Client: The target is a STAS domain-containing protein from an unclassified Streptomyces: MANGWTVVEANEEVDMAFAPLVQAAVVRRLAEGQRHFVLDLCGTRFLDSMGLGMIVAITKHIKTGHGSLRIACADKWLLRVFSLGGLRHVYSFHDSVEQAIAQSPGTSTWPVRSATGHS

The starting design is a 64-residue minibinder: STEELRKLLVRLWYKQIKFLGIDMEEYLENYDERIEEIVRYAKENDIEAVIRFVKGIEKVIDAN

Computed backbone of the complex, before any changes:
């Protein structure tokens, strides 16, 4: 755990084979009482529709547990994948894990991007 | 077709709102511009591949 965040590192490829492992890890950590997660995609080179669907399922698990989720990802191609799924505005996206954990989660809310700069 | 992609995006994004419990007004802010940017991207690359990708996402959401 780092600054109150549970960092879950994804593999180089987030697809059908890998996605269930990430989901199981998140579900286990929620059962252990952890609520605030960073999904680390900084090392990820490939994300398909199955992988993205898994991220949505993880998001639902975390929201149901009253937690929060941030994404560490700066890759323009991966951000396009989130855009296709309508998710680019659902999460707080950060260039690195270090940036994602810089603020503790104690007052975190689910960010939905707003043109006015407040939410 | 571009019309098919637009319908798919709207349908998927409404499912995301319901599935995740997101505020519809904030989520759908500028949605016309966001959809048209995706349609433009698909036309310049491979619209059928984008349609298949969006359908794949919808299928996973429907299964959950």
């Amino acid at each position: 755990m780092a600054n109150g965040w549970t960092v879950v590192e994804a593999n180089e490829e987030v697809d059908m084979a890998f996605a269930p492992l990430v989901q199981a890890a998140v579900v286990r950590r929620l059962a252990e009482g952890q609520r605030h997660f960073v999904l680390d995609l900084c090392g990820t080179r490939f994300l398909d529709s199955m992988g993205l669907g898994m991220i949505v399922a993880i998001t639902k698990h975390i929201k149901t547990g009253h937690g929060s989720l941030r994404i560490a990802c700066a890759d323009k191609w991966l951000l396009r994948v989130f855009s296709l799924g309508g998710l680019r505005h659902v999460y707080s996206f950060h260039d690195s894990v270090e940036q994602a954990i810089a603020q503790s989660p104690g007052t975190s809310t689910w960010p939905v991007r707003s043109a006015t700069g407040h939410s | 077709s571009t019309e098919e992609l637009r319908k798919l995006l709207v349908r998927l994004w409404y499912k995301q709102i319901k599935f995740l419990g997101i505020d519809m007004e904030e989520y759908l802010e500028n949605y016309d511009e966001r959809i048209e940017e995706i349609v433009r991207y698909a036309k310049e690359n491979d619209i059928e591949a984008v349609i298949r990708f969006v359908k794949g996402i919808e299928k996973v959401i429907d299964a959950n």

Where do they meet?

Consultant: Mainly along the target's helical stretches S49 to K63 and W77 to G85, the G86 to V90 loop, and the tail around V112. All structures and binding outcomes here are computed from modeled complexes, not measured. Each trial alters the binder and is compared with the baseline, the best design so far.

Client: Take E26M/R34T. Binder E26 rests on target V112, and R34 on target H89. My claim is that this variant binds better. Agree or disagree?

Consultant: Disagree; it's predicted to be about equal, so the baseline stays. M26 touches target V112 and R113, T34 only grazes H89, and binder W13 gains a hydrogen bond to target L84's backbone. Gains and losses may cancel.

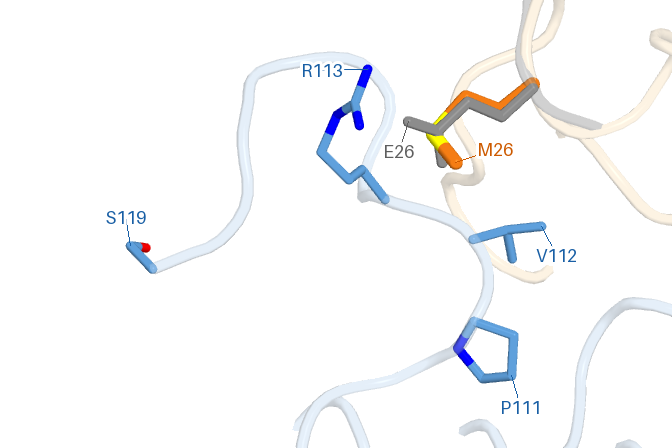
E26M near target V112 and R113, with the old side chain gray, the new one orange and target residues blue. Only one of the repeated predictions is pictured each time, with dashes for its possible hydrogen bonds; a bond that most other predictions lack is treated as absent in the text.

Client: Binder Q16 hydrogen-bonds to target G85's backbone, and L20 lies against target V56, T59 and K60. Can I order Q16V/L20K without worrying about losing binding?

Consultant: No, predicted binding drops sharply, and no reliable pose emerges. Lysine beside target K60 could be repelled, but the lost glutamine bond may also matter.

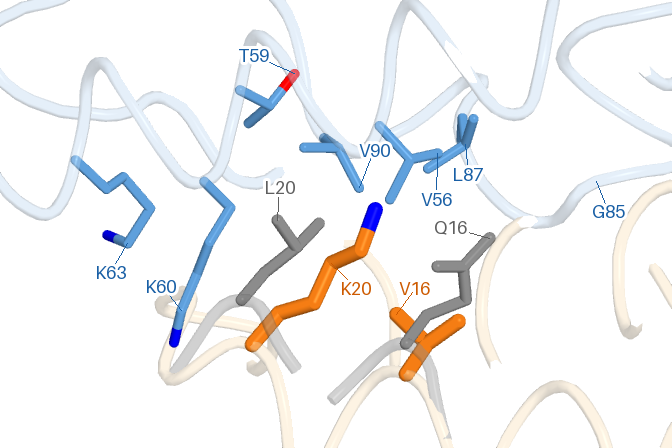
Q16V/L20K laid onto the baseline pose, near target V56, K60 and G85.

Client: Binder I57 touches target S49 and L52. Say whether I57V hurts or helps.

Consultant: It helps in the prediction and becomes the baseline. V57 keeps only S49, while binder Q16 gains target L87. Removing one carbon may let the binder settle more comfortably.

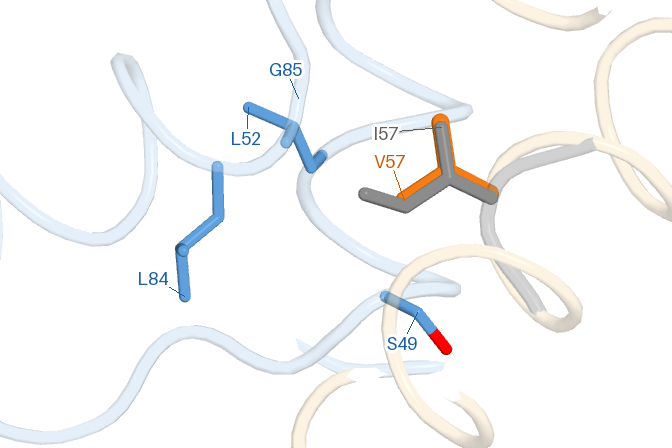
I57V beside target S49 and L52.

Client: Binder L20 meets target V56, T59 and K60, while V60 covers target M50 and G53. I claim L20R/V60T binds better. Do you agree?

Consultant: No, it's predicted to bind far worse, without a dependable pose. Both swaps put polar groups at hydrophobic contacts, so either could be responsible.

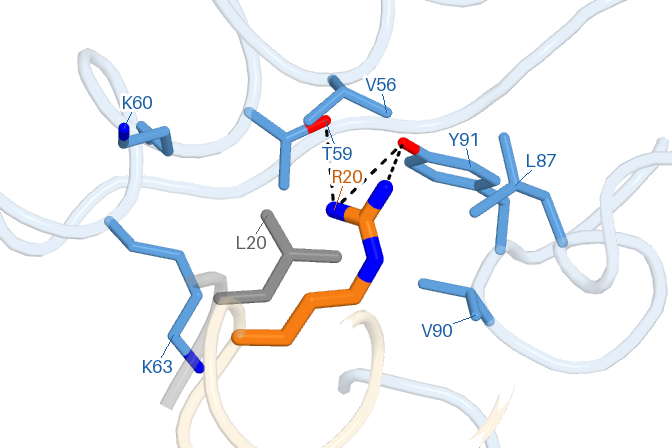
L20R near target V56, T59 and K60.

Client: Binder I61 leans on target V56. Is I61V safe to order?

Consultant: No, binding likely drops in the model. Valine seems too short to hold V56. The binder also loses Q16's contact with target L87, I22's with V112 and D23's with R113.

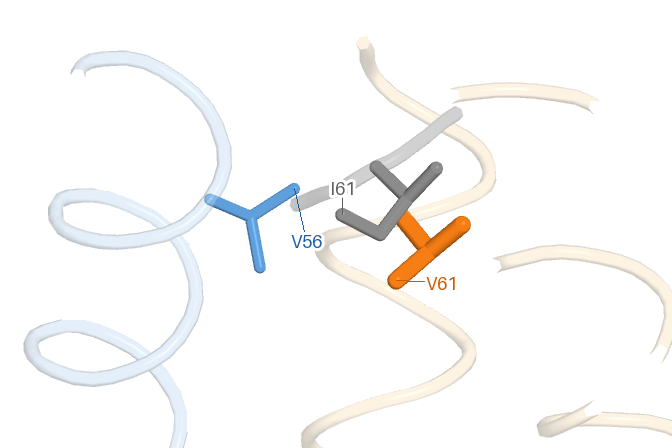
I61V opposite target V56.

Client: Return to binder L20, by target V56, T59 and K60, and V60, over target M50 and G53. Does L20E/V60T hurt or help?

Consultant: It hurts predicted binding badly, leaving the pose uncertain. Glutamate might have paired with target K60, but reversing the charge doesn't rescue this combination.

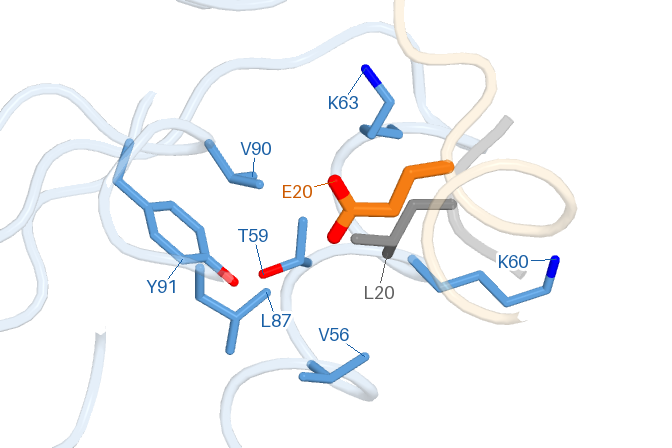
L20E laid onto the baseline pose, near target K60 and K63.

Client: L20D/E26R changes that same leucine and binder E26, which now touches target V112, hydrogen-bonds to R113's backbone and forms a salt bridge with R113. I say it binds better. Agreed?

Consultant: No, it's predicted far worse, again with no trustworthy pose. Aspartate removes hydrophobic contact and arginine faces a like charge; their effects can't be separated.

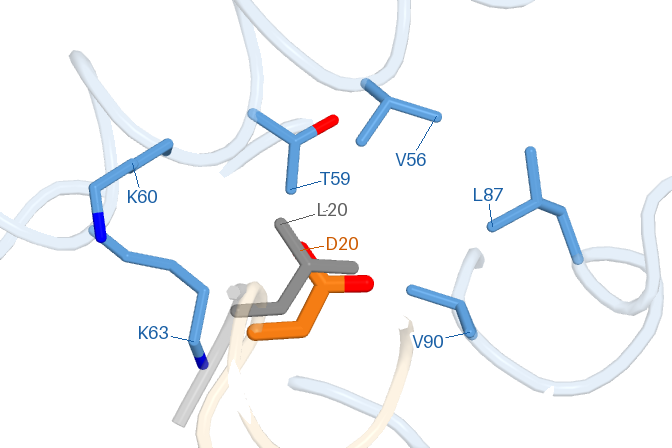
L20D laid onto the baseline pose, near target V56, T59 and K60.

Client: Binder Q16 bonds to target G85 and touches L87, Y41 lies on target R80 and L84, and I61 meets target V56. Can I order Q16L/Y41F/I61V without losing binding?

Consultant: Yes, predicted binding improves, and all three enter the baseline. L16 contacts target V56, G86 and L87, and F41 adds target W77. V61 only brushes V56, while binder F19 loses target A57 and L20 loses V56. Since I61V alone scores as a loss, the added hydrophobic contact at 16, 41 or both probably compensates.

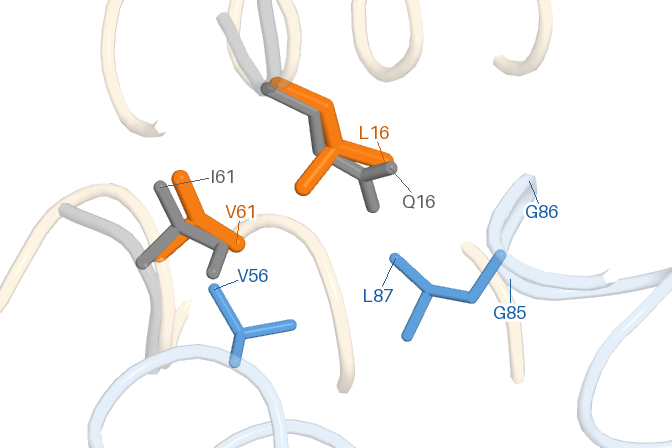
Q16L and I61V around target V56, G86 and L87.

Client: Binder Y27 hydrogen-bonds to target G86's backbone and nestles against G86 and V90. Does Y27W hurt or help?

Consultant: It hurts greatly in the prediction. Tryptophan loses that bond and hardly reaches either residue. Backbone bonds from binder G21 and D23 to target A115 and R113 also vanish. Tyrosine's shape and hydroxyl probably help seat this whole region.

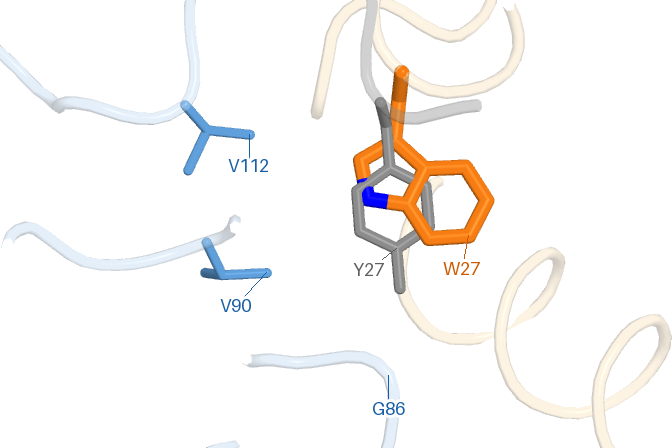
Y27W near target G86, V90 and V112.

Client: Binder V50 grazes target L84, and F53 contacts target D48, S49, L52, V81 and L84. My claim is that V50Y/F53M binds better. Agree?

Consultant: Disagree; predicted binding is worse. Y50 settles on L84, but M53 loses L52 and V81, and binder F41 loses L84. Methionine may fill that hollow less well, or tyrosine may crowd its neighbors.

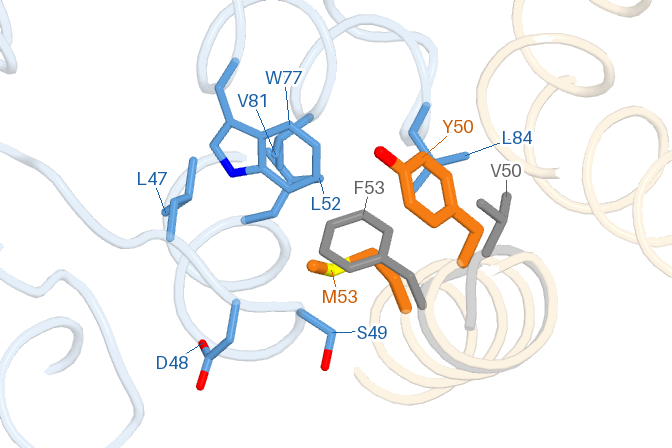
V50Y/F53M near target L52, V81 and L84.

Client: Binder L16 touches target V56, G86 and L87, and L20 touches target T59 and K60. Can I safely order L16M/L20F?

Consultant: No, expect a steep drop. F20 reaches target V56, T59, K63 and L87, but M16 keeps only L87, and binder F19's backbone bond to target K60 disappears. The ring may wedge the helices apart, though the methionine could share the blame.

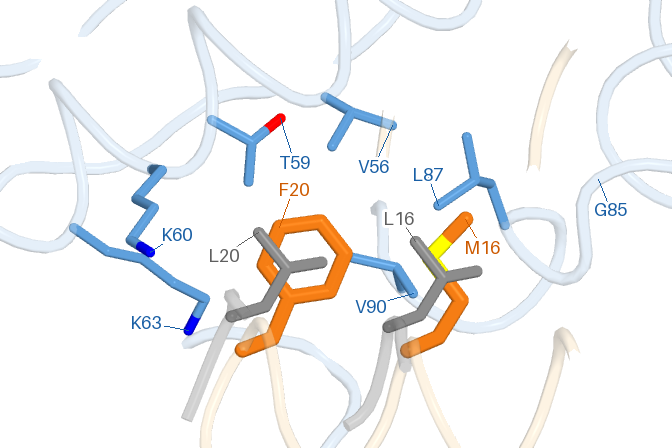
L16M/L20F near target V56, K63 and L87.

Client: Binder W13 rests on target G86, while E29 has no lasting target contact. Does W13F/E29K hurt or help?

Consultant: It's predicted to help, and both swaps join the baseline. F13 keeps G86 and K29 stays clear of the target. Binder F19 and L20 regain target A57 and V56, and V60 adds target M54. A smaller ring may allow closer seating, but the charge change could contribute.

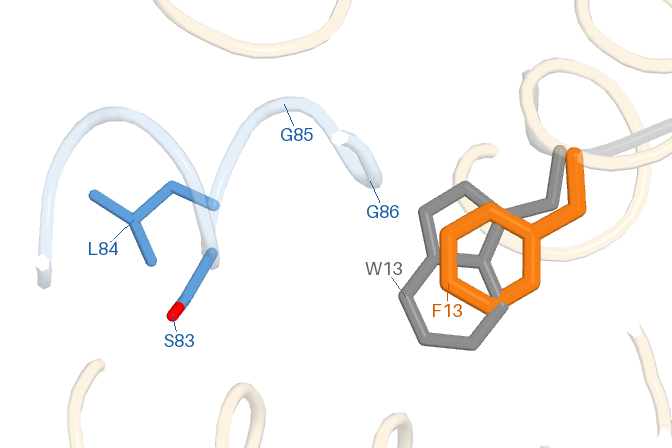
W13F beside target G85 and G86.

Client: Binder I22 touches target V112, as does E26, which also bonds to target R113. I claim I22W/E26F binds better. Agree or disagree?

Consultant: Disagree; it's predicted far worse. W22 spreads over target L87, V90 and V112, but F26 only skims P111 and V112, losing R113. Binder G21's backbone bond to target A115 goes too. Two large rings may displace the tail.

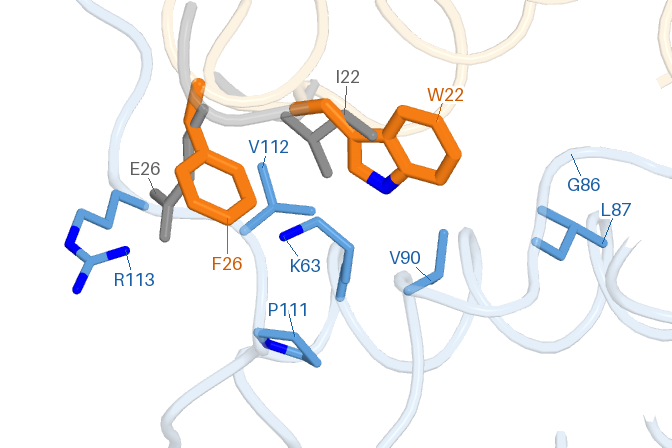
I22W/E26F near target V90, V112 and R113.

Client: Binder E26 still holds target V112 and R113, and F41 touches target W77, R80 and L84. Can I order E26A/F41Y without worry?

Consultant: Yes, predicted binding holds about steady, though the baseline stays. Y41 loses W77. A26 touches R113 without the bonds, and binder D23 also leans on R113. The salt bridge from 26 appears dispensable.

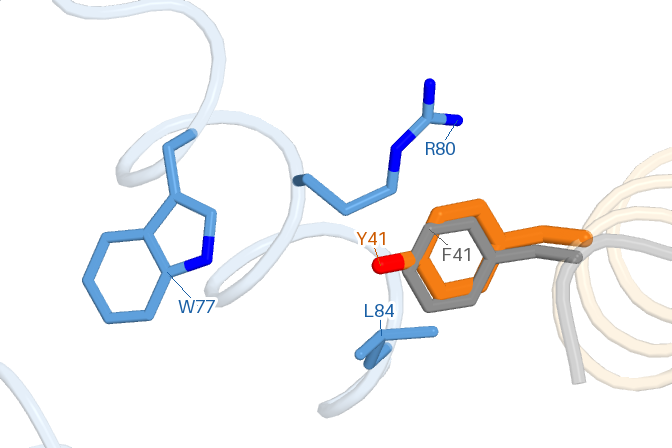
F41Y near target W77, R80 and L84.

Client: Binder F19 contacts target V56, A57 and K60, whose side it also binds through a backbone hydrogen bond. L20 meets target V56, T59 and K60, and F53 sits among target D48, S49, L52, V81 and L84. Does F19L/L20Y/F53L hurt or help?

Consultant: It hurts severely in the model, and no convincing pose remains. Two rings shrink while position 20 grows, probably spoiling the fit, but no single swap can be blamed.

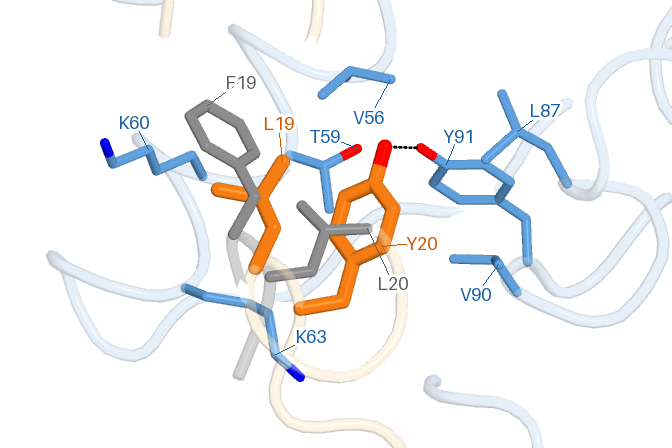
F19L and L20Y near target V56, K60 and K63.

Client: Binder I22 rests on target V112, and M24 makes no steady target contact. I say I22F/M24K binds better. Agree?

Consultant: Agree, it's predicted to bind better and becomes the baseline. F22 spans target V90 and V112, while K24 makes no lasting contact. Binder D23 and E26 lie against target R113, and Y27 gains a backbone bond to target H89, although contacts with target G86, A57 and M54 thin out. Phenylalanine plausibly ties loop to tail, but lysine's share is unknown.

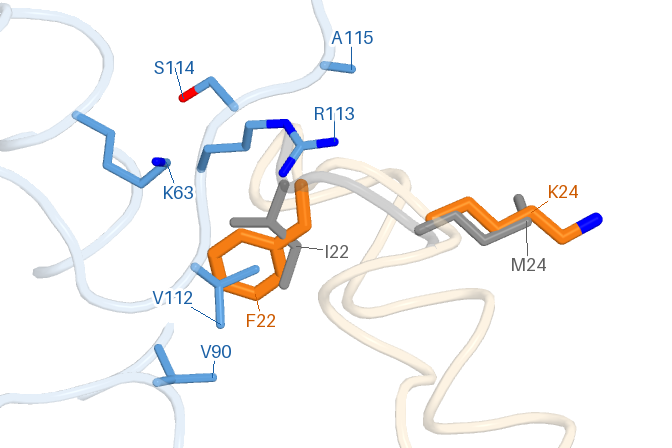
I22F/M24K near target V90, V112 and R113.

Client: Binder L16 touches target V56 and L87, E26 holds target V112 and R113, and G56 grazes target S49. Can I order L16H/E26D/G56A without losing binding?

Consultant: Yes, binding should hold in the prediction, so the baseline stays. H16 trades V56 for target G86 and a hydrogen bond to G85's backbone. D26 preserves glutamate's interactions, and A56 still only brushes S49. The exchanges seem to balance.

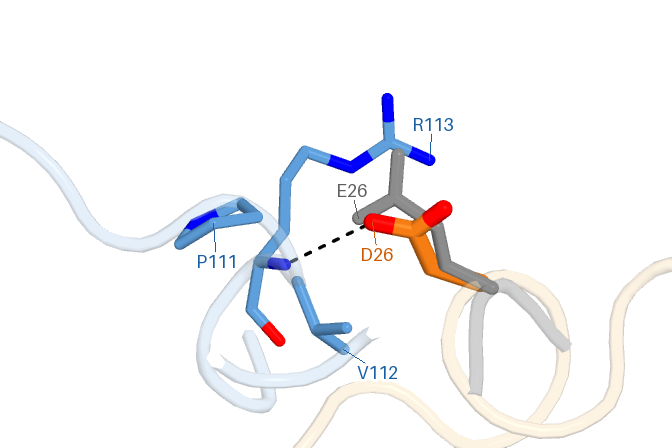
E26D beside target V112 and R113.

Client: Binder V61 makes only slight contact with target V56. Does V61A hurt or help?

Consultant: It's predicted to hurt. Alanine loses even that contact. As with I61V alone, shortening this side chain seems costly, perhaps also by loosening the binder's own packing.

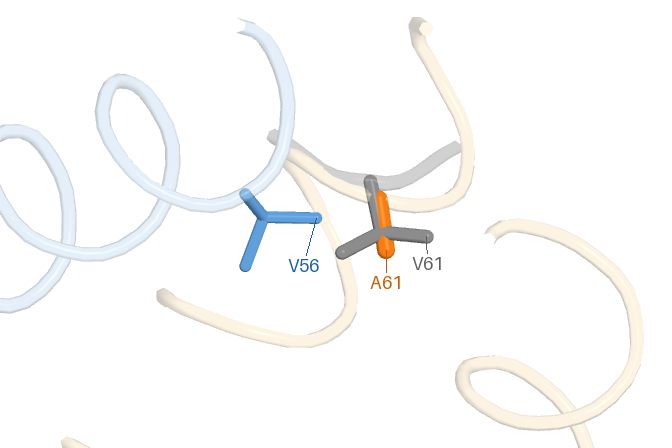
V61A opposite target V56.

Client: Binder R34 lies against target H89. I claim R34D binds better. Agree or disagree?

Consultant: Disagree; it's predicted far worse. D34 gains a salt bridge with target R88 and a hydrogen bond to H89, but binder Y27 loses its hold on target H89 and V90. Since threonine is tolerated alongside E26M, the likely problem is aspartate drawing that loop away from Y27.

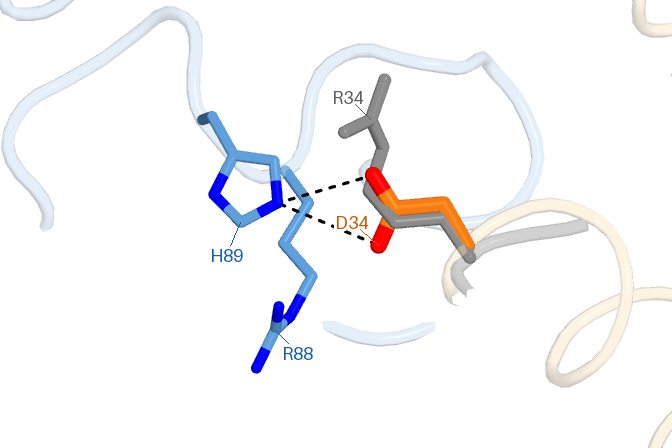
R34D near target R88 and H89.

Client: Which design comes out best overall?

Consultant: The one carrying W13F/Q16L/I22F/M24K/E29K/Y41F/I57V/I61V, predicted to bind far better than the start, with a confidently modeled interface: STEELRKLLVRLFYKLIKFLGFDKEEYLKNYDERIEEIVRFAKENDIEAVIRFVKGVEKVVDAN

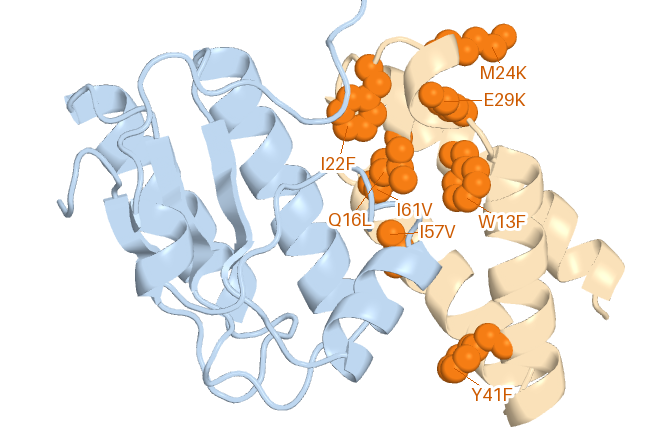
The final complex, with the target pale blue, the binder pale orange and side chains that differ from the start as orange spheres.

Client: So what does this target want from a binder?

Consultant: The predictions favor well-fitted hydrophobic side chains. Binder F19 and L20 cover target V56 to K63, F53 and F41 flank target L84, and V60 lies over target M50 and G53. Every trial replacing L20, with a charge or a ring, fares far worse, though each includes other swaps. Valine is favored at 57, whereas shortening 61 alone is costly.

At the target's loop and tail, they favor tyrosine at binder 27, with phenylalanine at 13 and 22 in the best combinations, and backbone bonds from G21 and D23. Leucine or histidine can serve at 16, and 26 tolerates acids, alanine or methionine. Avoid tryptophan at 27 and aspartate at 34, and be wary of paired large rings at 22 and 26. A new salt bridge or extra contact is no predicted gain if it unseats its neighbors.